Target, a response regulator from Cyanophyceae (possibly a single domain of it): MITVLVIEDNLDFQKVLVTWLYLENFFVLTAENGAVGLQMIRTEQPDMVLCDLHMPILNGMSLLKLIRQEPKIASTFFFIMTAGCEDAAYQEAQRYRVDGWIDKSRIWERIPEIIAGRFR

Starting design, a 64-residue minibinder: QSEEEIIEEIESTKKHIRFLKRILKMYKAKGEKEKVRKAKVFLRNQTRDLKRLQKKLKAKRAKQ

Here is the predicted structure of the unmutated complex.
């Protein structure tokens, strides 16, 4: 069974995303910010991370950079979710080998595609 | 629990129900019968929770 960690500070969106992932037959873990998310990546080693770009405390870009620098979790399958076009952030995420960049309005179609490509 | 907290919880539950109704429609259109069944259970549970919260709010207002 595939475990997905959702790192999202908007709790209404987090709840919706968690429910949908459950209906798609995934185990779901949640974190409200990047610092909690980092700790959970270290301890739970989820199969996939869906992380909002803009969050308080530790944002998605900073979390990506930290993960890639820590050998035990450097290969974490990590996706950034965003609400808009952020070309500079996208270029930087590519430098740190982000596994994907997902527009939140398209997440319902993109996640099944990603999972079919990776876990089939 | 404050009246404001109850109202916030009601609004969050309503948003979740609207999402579940949209997902249910999508699964029906795709013929995803087992996901339809699971979504209906989730929707039923959220609807029950909404009714409980609305009753709680009415009771709290009546005591003021």
């Amino acid at each position: 069974m595939i475990t997905v960690l959702v790192i999202e500070d908007n709790l209404d969106f987090q709840k919706v995303l968690v429910t949908w992932l459950y209906l798609e037959n995934f185990f779901v873990l949640t974190a409200e910010n990047g610092a909690v998310g980092l700790q959970m990546i270290r301890t739970e080693q989820p199969d996939m991370v869906l992380c909002d770009l803009h969050m308080p405390i530790l944002n998605g870009m900073s979390l990506l950079k930290l993960i890639r620098q820590e050998p035990k979790i450097a290969s974490t399958f990590f996706f950034i979710m965003t609400a808009g076009c952020e070309d500079a952030a996208y270029q930087e995420a590519q430098r740190y080998r982000v596994d994907g960049w997902i527009d939140k309005s398209r997440i319902w179609e993109r996640i099944p595609e990603i999972i079919a490509g990776r876990f089939r | 629990q404050s009246e404001e907290e109850i109202i916030e919880e009601i609004e969050s539950t309503k948003k979740h129900i609207r999402f579940l109704k949209r997902i249910l429609k999508m699964y029906k259109a795709k013929g995803e019968k087992e996901k339809v069944r699971k979504a209906k259970v989730f929707l039923r549970n959220q609807t029950r929770d909404l009714k409980r919260l609305q009753k709680k709010l009415k009771a709290k207002r009546a005591k003021q």

The site is a helical stretch of the target, from D12 to E24, together with loop residue N25 and nearby W108. The binder meets it with two helices. All structures and binding effects here come from computation, with nothing measured experimentally. Mutations are always in the binder, and each round is compared with the working design, the best so far.

Q: What does F19N+A39L do? F19, on the first helix, lies against target V16, T19, W20 and W108; A39, on the second, meets target L23.

A: Predicted binding is much weaker, with no reliable placement of the binder. Either mutation could be responsible, and the starting design stays.

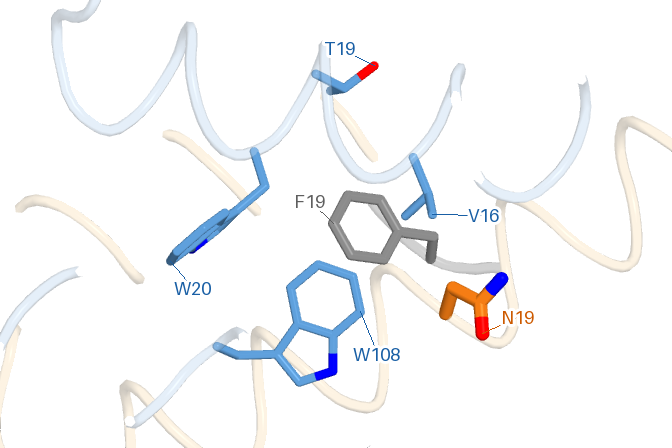
F19N near target V16, T19, W20 and W108, with the old side chain gray, the new one orange and target residues blue. Dashes in these pictures mark polar contacts in a single prediction; a bond that most other predictions lack is treated as absent in the text.

Q: What about S12N+F19I? S12 hydrogen-bonds to target D12, and F19 covers the patch around target W20.

A: This pair is also predicted to bind far more weakly and is dropped. Without a dependable pose, the cause is unclear.

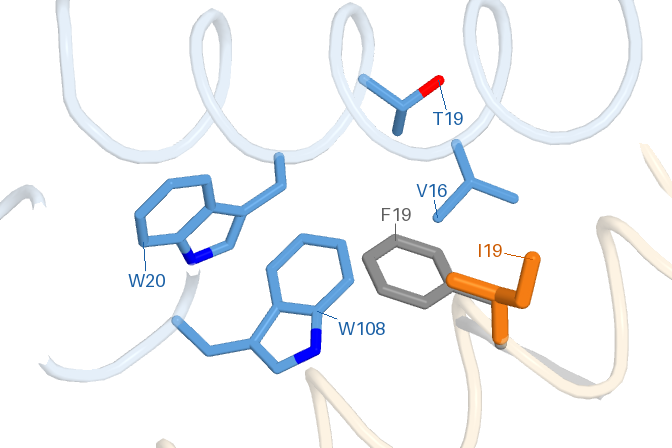
F19I, overlaid on the earlier pose, with target V16, T19, W20 and W108.

Q: How does H16L fare? This first-helix histidine touches target K15, V16 and T19, hydrogen-bonding to T19.

A: It is predicted to bind more tightly and becomes the working design. Leucine keeps those neighbors without the hydrogen bond, while binder I23, Y27 and K38 gain packing against target W20, E24 and L23, respectively. A nonpolar side chain probably suits this partly greasy surface better.

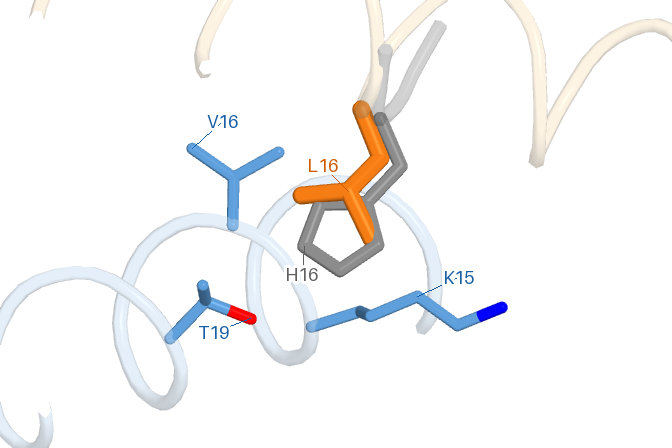
H16L with target K15, V16 and T19.

Q: What follows from A39E, where alanine rests against target L23?

A: Much weaker predicted binding rules it out. The binder adopts a different pose, with E39 forming a salt bridge to target R118. A larger, charged side chain probably fits poorly against the leucine.

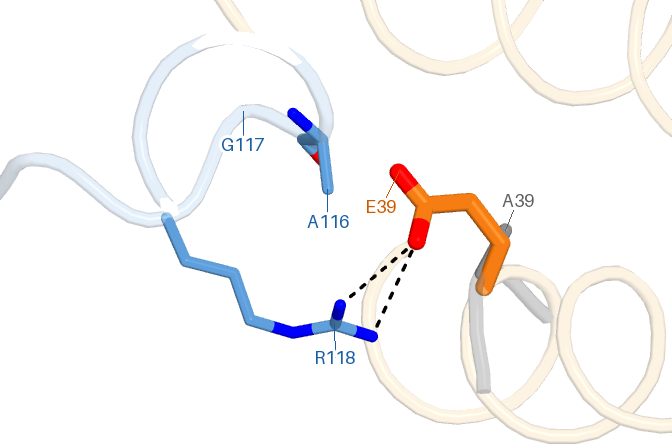
A39E with target A116, G117 and R118, the old binder overlaid on the new pose.

Q: And L20Y, at a first-helix position that only grazes target T19 and L23?

A: The variant is predicted to bind much more weakly, has no trustworthy pose and is discarded. Such light contacts do not explain the loss; leucine may help support the binder's own fold.

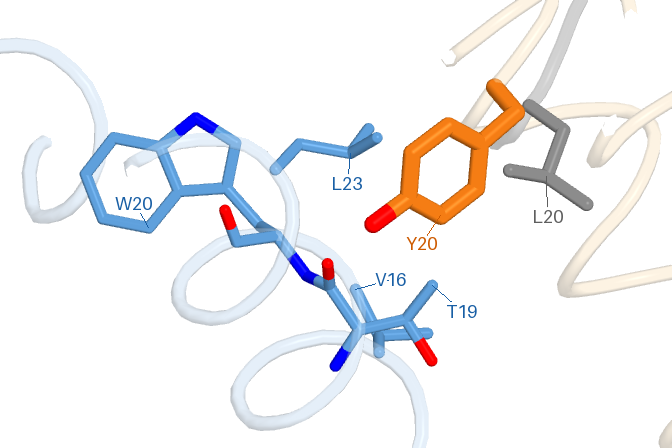
L20Y with target V16, T19, W20 and L23.

Q: What does Y27K+K38M bring? Y27, on the first helix, touches target L23 and E24 and hydrogen-bonds to E24. K38, on the second, leans on target Y22 and L23, hydrogen-bonding to N25 and the Y22 backbone.

A: Predicted binding falls sharply, no convincing pose emerges, and the pair is dropped. Methionine cannot replace lysine's hydrogen bonds, but losing the tyrosine may matter as much.

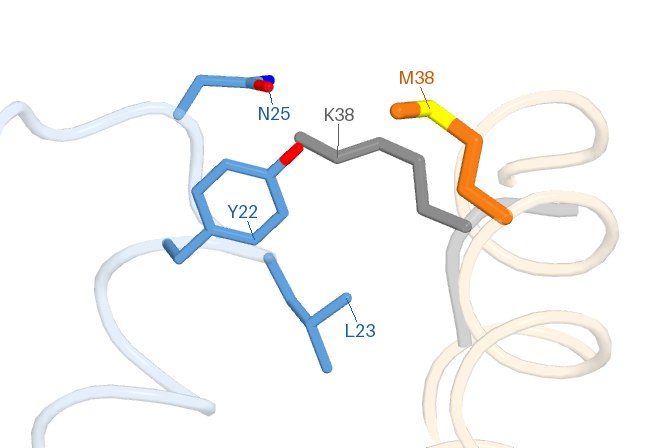
K38M, overlaid on the earlier pose, with target Y22, L23 and N25.

Q: How about F19A+F42I? F19 now contacts target V16, W20 and W108, and F42, on the second helix, covers target T19, Y22 and L23.

A: The pair is predicted to bind more tightly, and both mutations join the working design. A19 touches only target V16, while I42 keeps the phenylalanine's partners. Binder K38 loses its hold on target L23 and the Y22 backbone. The contacts do not explain the gain, though smaller side chains might let the helices settle better.

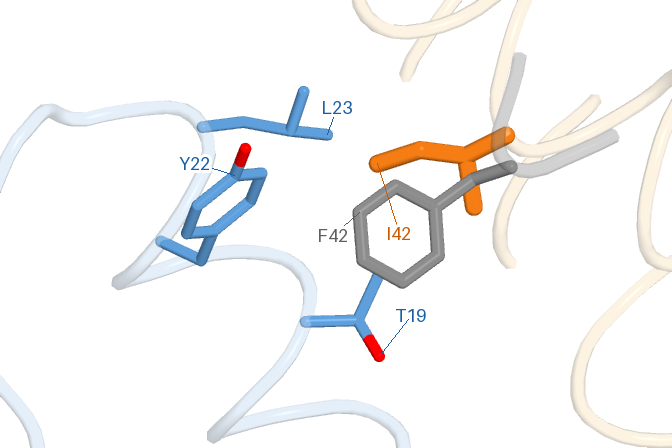
F42I with target T19, Y22 and L23.

Q: What happens with Y27W+A39D+I42F? All three old residues touch target L23; Y27 also hydrogen-bonds to target E24, and I42 reaches target T19 and Y22.

A: The trio is set aside, with far weaker predicted binding and no reliable pose. Added bulk and charge around that leucine are plausible causes, but cannot be separated here.

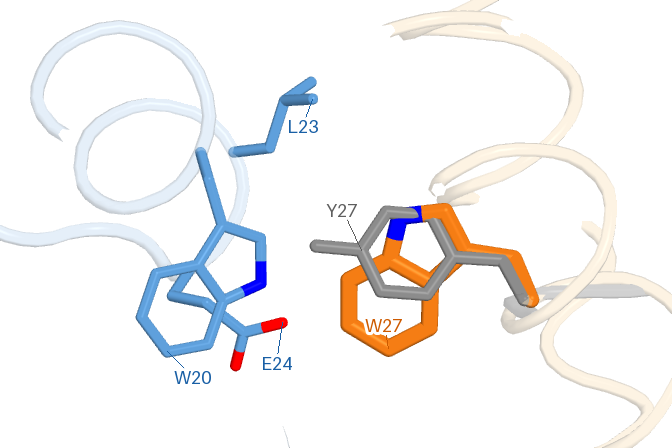
Y27W, overlaid on the earlier pose, with target W20, L23 and E24.

Q: Where does L20N lead, given that leucine just brushes target T19 and L23?

A: It is predicted to bind much more weakly and is not kept. N20 still grazes target T19; binder L16 leaves that threonine, and binder K38 regains target L23. As with tyrosine, the replacement may disturb packing within the binder.

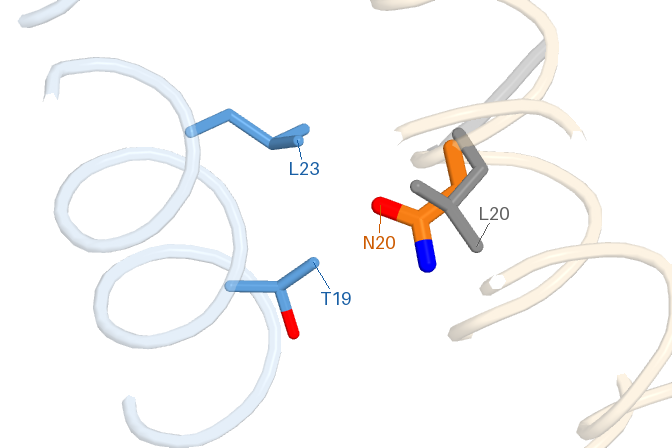
L20N with target T19 and L23.

Q: What does Y27W do alone, replacing the tyrosine that meets target L23 and hydrogen-bonds to target E24?

A: Predicted binding drops steeply and the pose is uncertain, so tyrosine stays. An aromatic ring is apparently not enough: tryptophan is bulkier and lacks the hydroxyl.

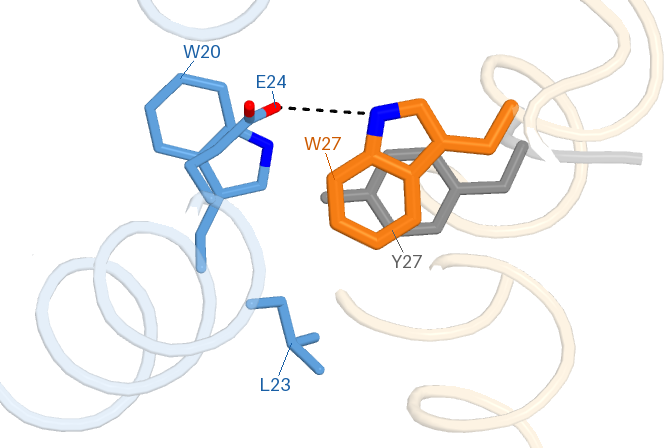
Y27W with target W20, L23 and E24.

Q: What about K15H+K38Q? Binder K15, on the first helix, forms a salt bridge with target D12; K38 touches target Y22 and hydrogen-bonds to target N25.

A: This variant is predicted to bind more weakly and is left behind. H15 touches target D12 without the salt bridge, Q38 merely skims target L23, and binder Y27 loses packing against target E24. Either lost polar link could contribute.

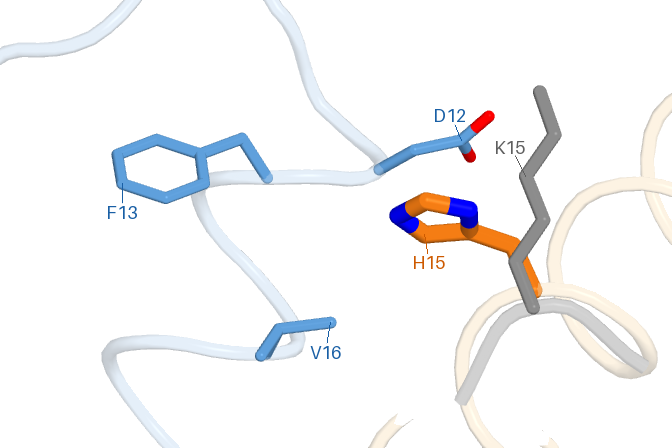
K15H with target D12, F13 and V16.

Q: How does S12T+Y27I turn out, when S12 hydrogen-bonds to target D12 and Y27 to target E24?

A: Much weaker binding is predicted, with no credible pose, and neither is kept. Threonine retains a hydroxyl whereas isoleucine has none, making position 27 the likelier, though unproven, cause.

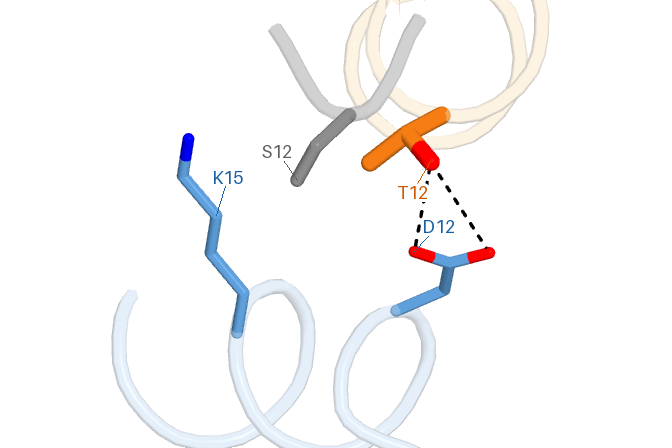
S12T, overlaid or shown alongside target D12 and K15.

Q: What comes of K15A, at the lysine that pairs with target D12?

A: It is predicted to bind more weakly, so lysine remains. Alanine only grazes target V16 and is probably too short to engage the aspartate.

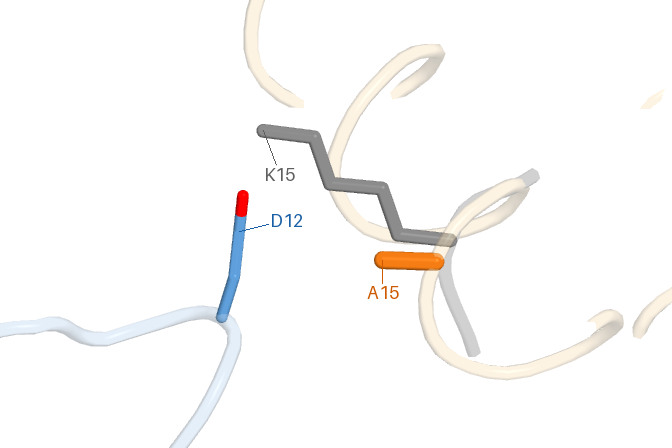
K15A with target D12.

Q: And A19V+Y27V? A19 touches target V16, while Y27 spans target L23 and E24.

A: The prediction is far weaker binding without a dependable pose, and the pair is dropped. Valine lacks tyrosine's reach and is less comfortable in helices than alanine, so both could contribute.

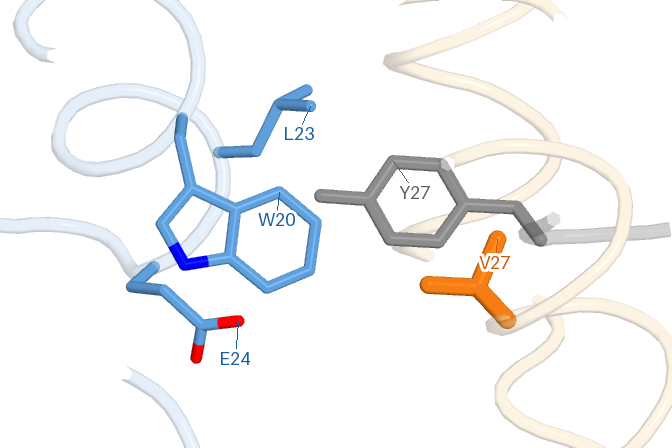
Y27V with target W20, L23 and E24.

Q: What does M26G+Y27D do? M26, on the first helix, lightly touches target W20, and Y27 hydrogen-bonds to target E24.

A: It is predicted to bind much more weakly, cannot be placed reliably and is discarded. Glycine may loosen the helix, and aspartate may repel target E24.

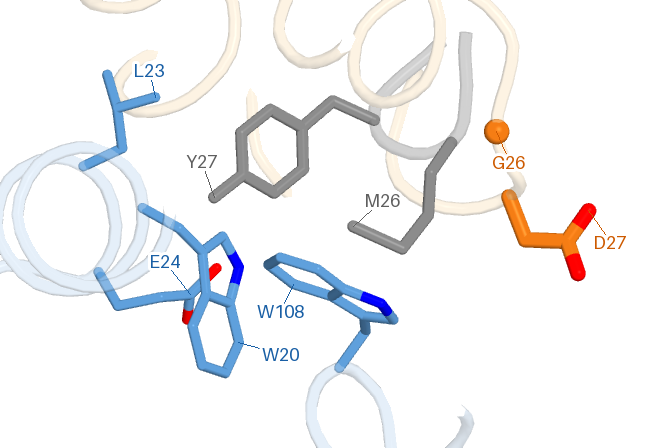
Y27D+M26G, overlaid on the earlier pose, with target W20, L23, E24 and W108.

Q: How does A39L fare alone, at the alanine facing target L23?

A: Predicted binding is far weaker, so alanine stays. L39 still meets target L23 and binder L20 gains packing on target T19, but binder L16 loses T19 and binder K38 loses its hydrogen bond to target N25. Since glutamate also fared badly here, space is probably tight.

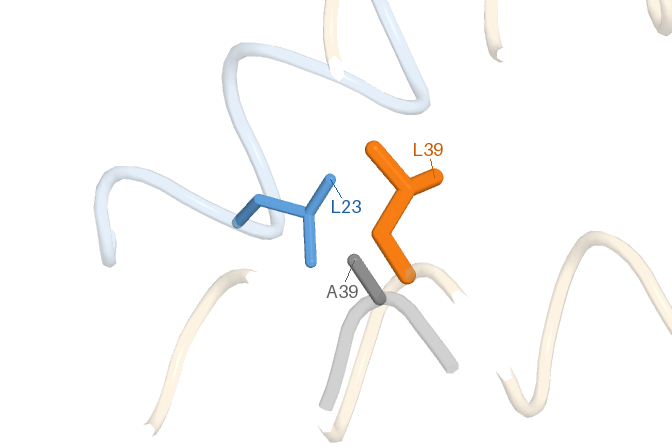
A39L with target L23.

Q: What happens with K15Y+A19E+K38R? Binder K15 pairs with target D12, A19 touches target V16, and K38 contacts target Y22 and N25.

A: The combination is predicted to bind more tightly and becomes the working design. Y15 trades the salt bridge for packing against target D12 and V16, and E19 still touches V16. R38 meets target L23 and hydrogen-bonds to N25 and the backbone of Y22 and L23, while binder L16 leaves target T19. Arginine's broad hydrogen-bonding head and tyrosine's ring may both help, but no mutation is isolated.

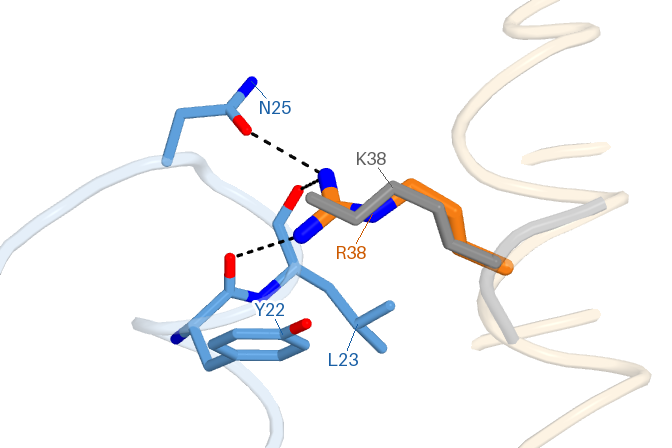
K38R with target Y22, L23 and N25.

Q: What about L20I+K35Y? L20 grazes target T19, and K35, on the second helix, forms a salt bridge with target E24.

A: Much weaker predicted binding and an unreliable pose leave the working design unchanged. Removing the charge pair or disturbing position 20 could each account for it.

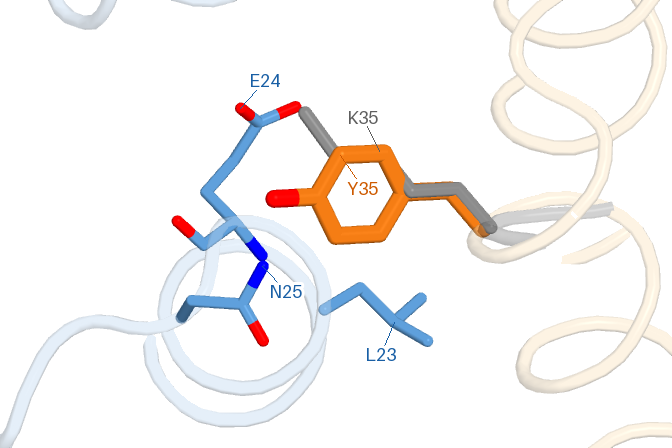
K35Y, overlaid on the earlier pose, with target L23, E24 and N25.

The best design carries K15Y+H16L+F19E+K38R+F42I and is predicted to bind much more tightly than the start, with a confidently modelled interface: QSEEEIIEEIESTKYLIRELKRILKMYKAKGEKEKVRRAKVILRNQTRDLKRLQKKLKAKRAKQ

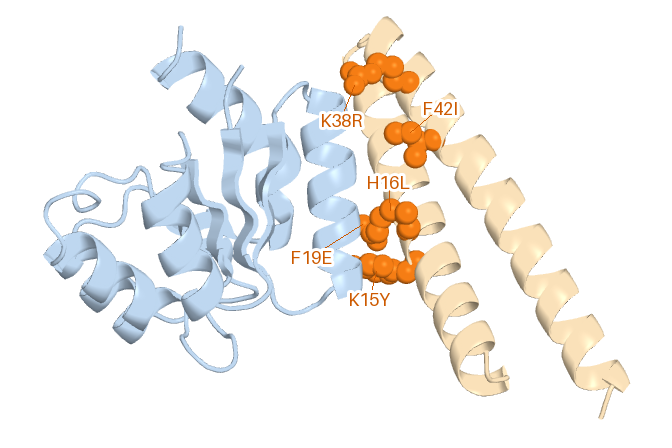
The final complex, target pale blue and binder pale orange, with side chains that differ from the start as orange spheres.

The predictions favor a binder that surrounds target L23 with a small A39, a nonpolar I42 and the ring of Y27. Polar links border this patch: binder Y27 and K35 engage target E24, and R38 reaches target N25 and the neighboring backbone.

Along the first helix, they favor leucine at 16 against target V16 and a side chain at 15 long enough to reach target D12, which also hydrogen-bonds to binder S12. Binder I23 meets target W20, and binder R22 and M26 meet target W108. Position 19 needs no aromatic ring, although alanine and glutamate there, like Y15, R38 and I42, succeeded only in combinations.

The predictions argue against enlarging or charging position 39, replacing L20 despite its slight target contact, and replacing Y27, where only tryptophan was tested alone but every variant fared far worse.